The target is Orphan protein, with the sequence: MSEIQFLNVDLELESKHDISALVEDLKRNAVVLHYDKDDYRELARIESSAEVTSPNKAINHLCELIESCSKAALKQWLGCKKRTFDIGFTSGTSPKCYSQAIDVDTLLRISAIGAGIEITLYPIEK

The starting minibinder is: QDAIVEYIRRTLEEKGYELLSAYRAPLENSSGAYSFVVRYRTGDKVKYIRWLLPPSKYEKILRRR

Here is the predicted structure of the unmutated complex.
């Protein structure tokens, strides 16, 4: 038995430049799952700290955080090579039809901040 | 004990999360980052993420310095 579930939306960031100010601003109201860097790039993955039940709610929360960050953080955001909302689900056989929507207002908001969307399915392994 | 798994475990533990498993998930190498699928527990929930490590950091962790 395997069930399809929405896990969360993770904001995935990749930059050739420092993003520490952006990460610090996001950290106040979101969970920084990791922030790893070397001499060539910085990578981070951030998710909403709020209990979210849908991609639409999770994305809107993260958009709000980006839209309200400091000028220094916004400059770092704009300089990122990758800015992507990664929508995570478990894959499965139940329910027989599973659907989650991203409404048009959310899509416009994503586009306005210059972010993309990725969908990741994780098979449950026992 | 795998040094990468231990690094991921400690990073998650700082958030109060428990590592359940981590394994290398091959990705297109155009970016050069190393990708892992990480399964972890937060409270009553089991979650999955993709964890990316920059190459030099990955190698540094493997050298266990």
């Amino acid at each position: 038995m395997s069930e399809i579930q929405f896990l969360n939306v993770d904001l995935e960031l990749e930059s050739k430049h420092d993003i520490s100010a952006l990460v610090e601003d996001l950290k106040r109201n979101a969970v920084v799952l990791h922030y790893d860097k070397d001499d060539y790039r910085e990578l981070a993955r951030i998710e909403s700290s709020a209990e979210v039940t849908s991609p639409n709610k999770a994305i809107n929360h993260l958009c709000e955080l980006i839209e309200s960050c400091s000028k220094a953080a916004l400059k770092q955001w704009l300089g990122c090579k990758k800015r992507t909302f990664d929508i995570g689900f478990t894959s499965g056989t139940s329910p027989k039809c599973y659907s989650q929507a991203i409404d048009v207002d959310t899509l416009l908001r994503i586009s306005a901040i210059g972010a993309g969307i990725e969908i990741t399915l994780y098979p449950i392994e026992k | 004990q795998d040094a990468i798994v231990e690094y991921i475990r400690r990073t998650l533990e700082e958030k109060g999360y428990e590592l359940l498993s981590a394994y290398r998930a091959p990705l297109e190498n155009s970016s050069g980052a190393y990708s892992f699928v990480v399964r972890y527990r937060t409270g009553d929930k089991v979650k999955y993420i993709r964890w990316l490590l920059p190459p030099s950091k990955y190698e540094k962790i493997l050298r266990r310095r």

All structures and binding effects here are computed predictions, and experiments might show something different.

What happens if the first step makes the mutation L53->R in the binder's third strand? Predicted affinity decreases sharply. Leucine rests against target D36, and although arginine might seem a natural partner for aspartate, no reliable bound arrangement emerges. The site may not accommodate a long, charged side chain. The starting design remains the current lead.

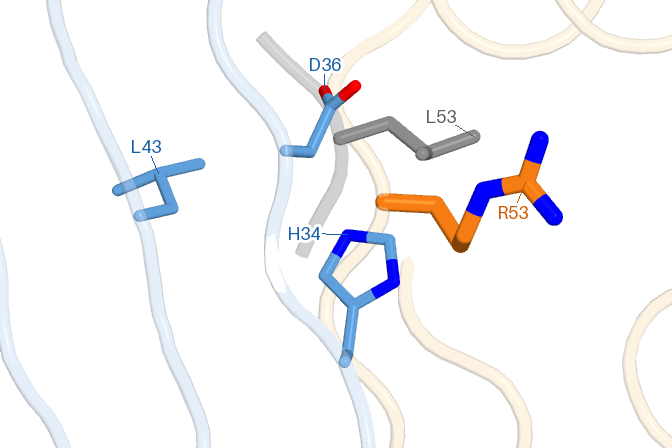
L53->R is shown with the old side chain in gray, the new one in orange, and target H34, D36 and L43 in blue. Only one of the repeated predictions is pictured each time, with dashes for its possible hydrogen bonds; the text follows the consensus of the predictions, so the two can differ.

What about replacing two binder tyrosines, with Y17->M in a loop and Y48->Q in the third strand? The calculation has no real preference, and neither is kept. Methionine retains target L33 but loses V31, while glutamine retains target Y122 but loses L7 and T90. A new contact between binder R39 and target E125 may compensate.

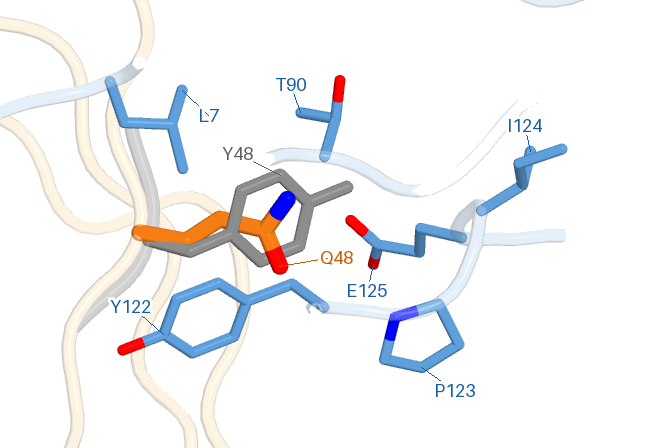
Y48->Q appears with target L7, T90, Y122 and E125.

How does the binder respond to W51->Q in the third strand together with P54->F in the following loop? The pair is strongly disfavored by the calculation. Tryptophan lies against target H34 and hydrogen-bonds to D36, while proline nestles among target D36, K37, D38, R41 and L43. The variant cannot be placed with confidence, and either mutation could be responsible.

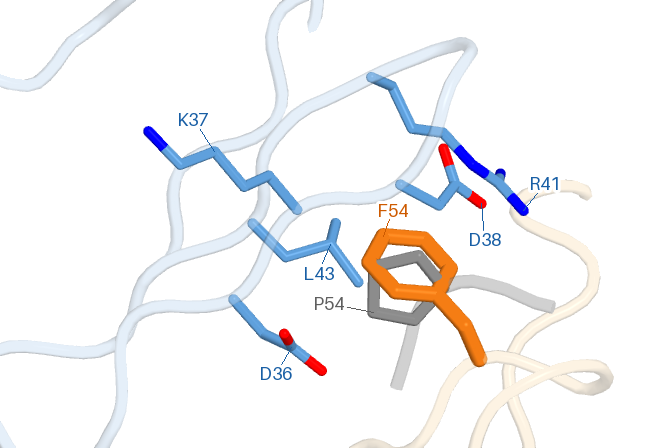
P54->F is drawn among target D36, K37, D38, R41 and L43.

Suppose the step is W51->Y, with S56->G in the second helix? Predicted affinity increases, and this becomes the current lead. Tyrosine preserves the contact with target H34 and the hydrogen bond to D36. Glycine gives up packing against target D38 but keeps the backbone hydrogen bond, which needs no side chain. Binder T11 also reaches target H34. Neither mutation can be credited alone.

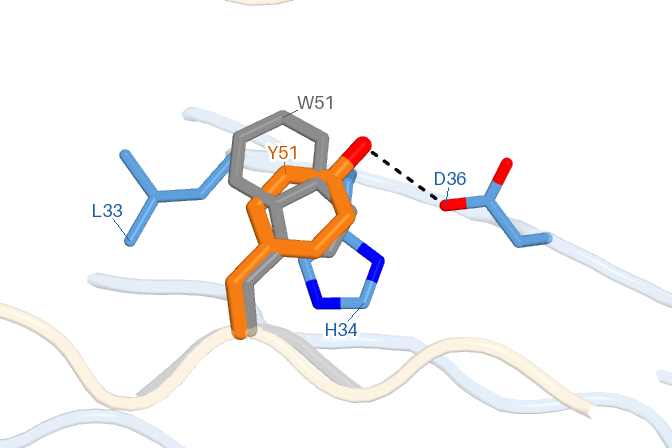
W51->Y is shown beside target L33, H34 and D36.

What do two histidines do, from S31->H in a loop and L53->H? They are predicted to destabilize the complex severely. In the current lead, the S31 backbone hydrogen-bonds to target R41 and L53 touches target D36. The variant yields no trustworthy complex, perhaps again because of polarity at position 53.

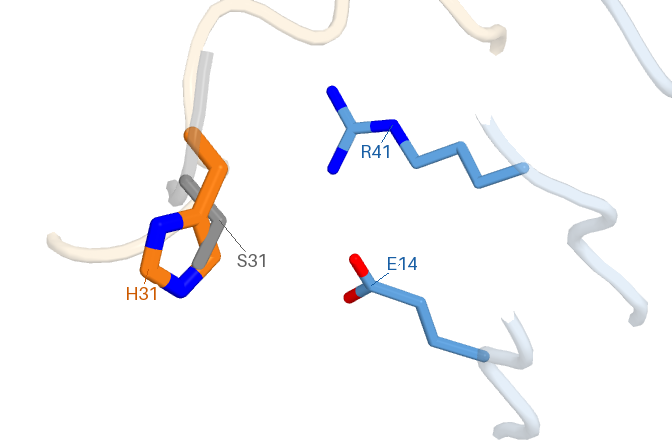
S31->H appears near target E14 and R41.

And if the third strand takes an aromatic ring, through I49->F? The result is superior by the score and becomes the current lead, with Y51 and G56 carried along. Both side chains contact target L33, and the broader ring may cover that hydrophobic spot better. Binder K15, R50 and Y51 gain packing against target V32, Y122 and D36 respectively, while binder T11 leaves target H34 and binder Y17 leaves target L33.

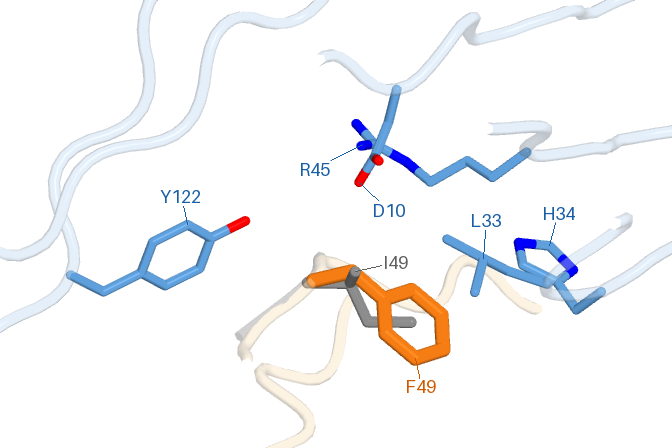
I49->F is drawn with target D10, L33, H34, R45 and Y122.

Where does K15->A in the first helix, combined with S31->E, take the design? Predicted affinity is about the same, so the current lead stays. Lysine's hydrogen bond to the target V32 backbone disappears, and alanine only grazes V31 and V32. Glutamate keeps the backbone bond to target R41 and forms a salt bridge with K81, possibly offset by repulsion from target E14.

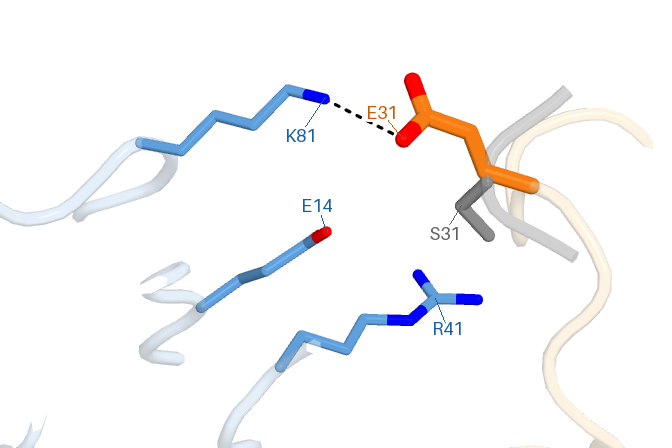
S31->E is shown with target E14, R41 and K81.

Does it matter which positive residue the third strand carries, as in K45->R? The score hardly distinguishes them, and lysine stays. It forms a salt bridge with target E51, whereas arginine finds no lasting partner, which suggests that the bridge contributes little.

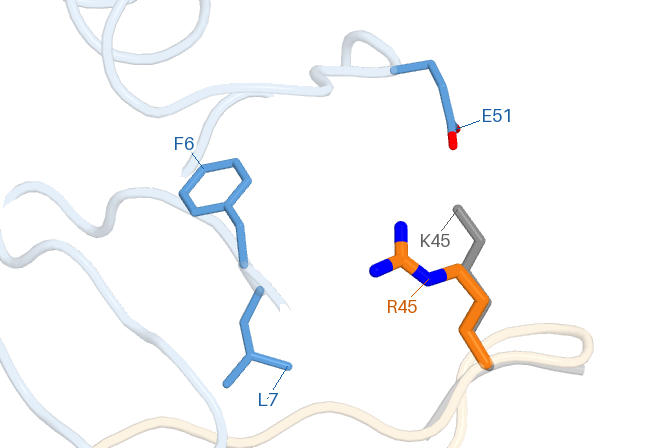
Binder K45->R appears beside target F6, L7 and E51.

What does K15->A do alone? It is expected to bind about as well as the current lead and is not adopted. Lysine's hold on target V32 and L33 is largely lost, but binder T11 regains target H34, and binder Y17 touches target L33 and hydrogen-bonds to E47. These neighbors may make up the difference.

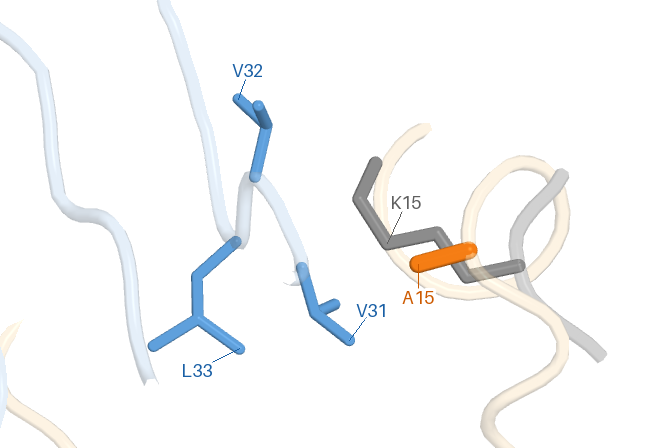
K15->A is drawn next to target V31, V32 and L33.

How do F49->H and L53->K fare together? This variant is far inferior by the score. Hydrophobic side chains that meet target L33 and D36, respectively, both become polar, and no convincing binding geometry remains. That fits the earlier results at position 53, although H49 may share the blame.

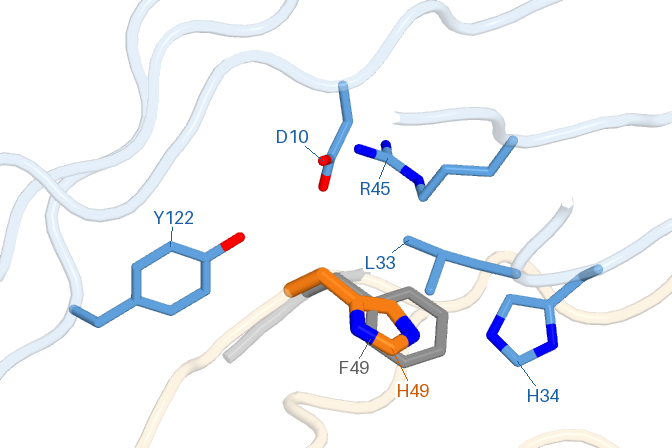
F49->H is shown amid target D10, L33, H34, R45 and Y122.

What if one hydroxyl-bearing residue replaces another, in Y51->T? A weaker binder is expected. Threonine still touches target H34, but loses both the packing and the hydrogen bond that tyrosine makes with D36. It is probably too short to span both residues, as tyrosine and tryptophan do.

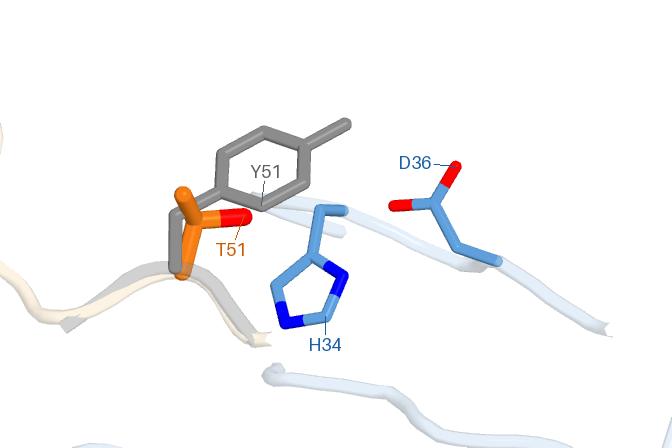
Y51->T appears with target H34 and D36.

What comes of pairing A3->K with K15->A in the first helix? The calculation is essentially indifferent, and the current lead holds. Neither alanine nor lysine at position 3 has a persistent target contact. A15 again just brushes target V31 and V32, while binder T11 and Y17 pick up contacts.

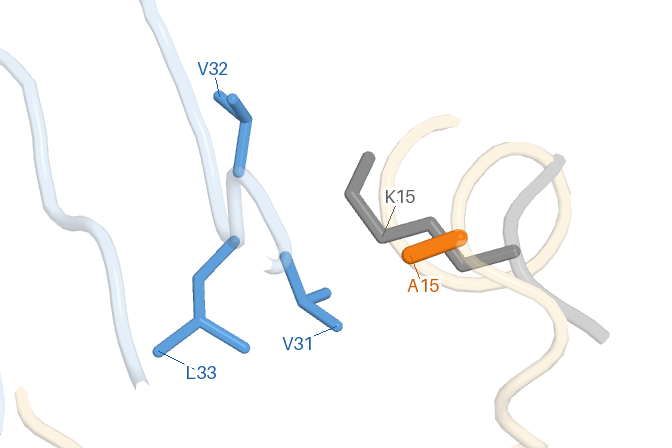
K15->A is seen alongside target V31, V32 and L33.

How does S31->E behave by itself? Predicted affinity scarcely moves, and serine is retained. The hydrogen bond to target R41 comes from the backbone and survives the exchange. The added negative charge lies near both target K81 and E14, so attraction and repulsion plausibly cancel.

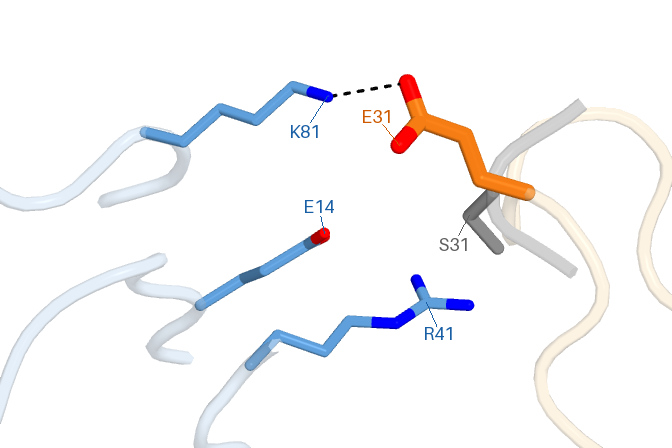
S31->E is drawn near target E14, R41 and K81.

What follows from F49->Y together with L53->M? The combination is disfavored by the calculation. Tyrosine keeps target L33, adds contacts with H34 and R45, and hydrogen-bonds to H34. Methionine, however, leaves target D36 and only skims L43, and binder L52 loses its backbone hydrogen bond to target H34. The strand may sit less well, though the two mutations' effects cannot be separated.

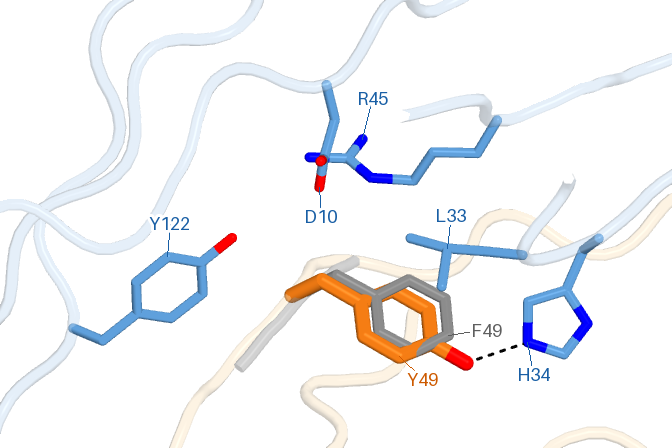
F49->Y appears among target D10, L33, H34, R45 and Y122.

Would removing a charge from the second helix, through K57->L, change things? Predicted stability is roughly unchanged, and the mutation is not kept. In the current lead, lysine only glances off target D36, K37 and D38. Leucine settles against D36 while binder L53 loses that contact, so this may be an even trade.

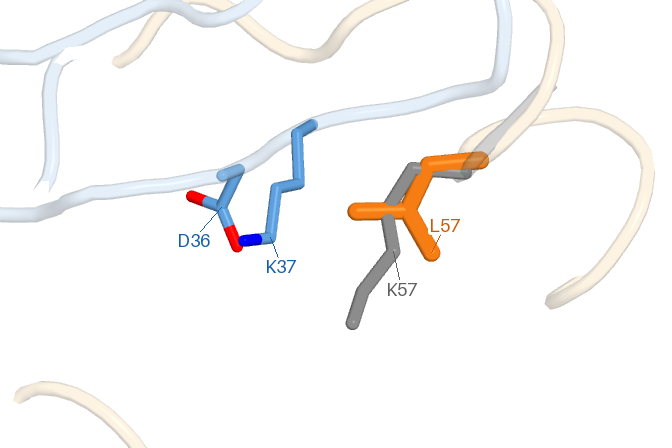
K57->L is shown beside target D36 and K37.

What about two lysines in the third strand, from R50->K and L53->K? Predicted affinity decreases steeply, with no dependable structure for the complex. Binder R50 forms salt bridges with target E12, D86 and E118, and backbone hydrogen bonds with target R45 and Y122. Lysine may bridge those acids less well, but a positive charge at position 53 could explain the loss by itself.

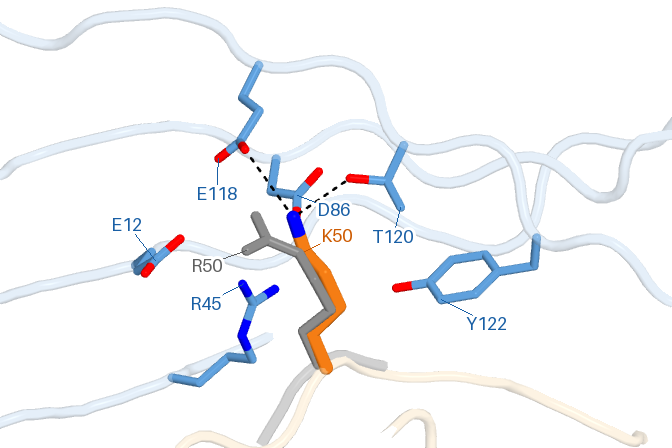
R50->K is drawn with target E12, R45, D86, E118, T120 and Y122.

The best design overall carries I49->F, W51->Y and S56->G. It is far superior to the start by the score, and its interface is predicted with confidence.

Its sequence is: QDAIVEYIRRTLEEKGYELLSAYRAPLENSSGAYSFVVRYRTGDKVKYFRYLLPPGKYEKILRRR

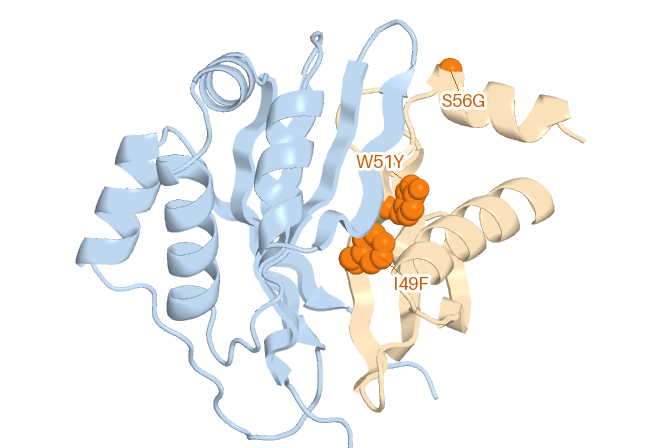
The whole final complex shows the target in pale blue and the binder in pale orange, with I49->F, W51->Y and S56->G marked by orange spheres.

So what does this target want from a binder? The predictions favor an interface centered on the binder's third strand. They prefer phenylalanine at 49 against target L33, and an aromatic hydrogen-bond donor at 51 that reaches target H34 and D36, with tyrosine favored in combination with glycine at 56. Leucine is the preferred residue at 53, since every variant replacing it fares worse. R50, facing the target's acidic cluster, and the closely surrounded P54 look worth preserving, although neither is tested alone.

Binder positions 3, 15, 17, 31, 45, 48 and 57 tolerate the replacements tried, without predicted gain. The changes to avoid are a short side chain at 51 and, above all, a positive or polar one at 53, however inviting the target's nearby aspartate looks.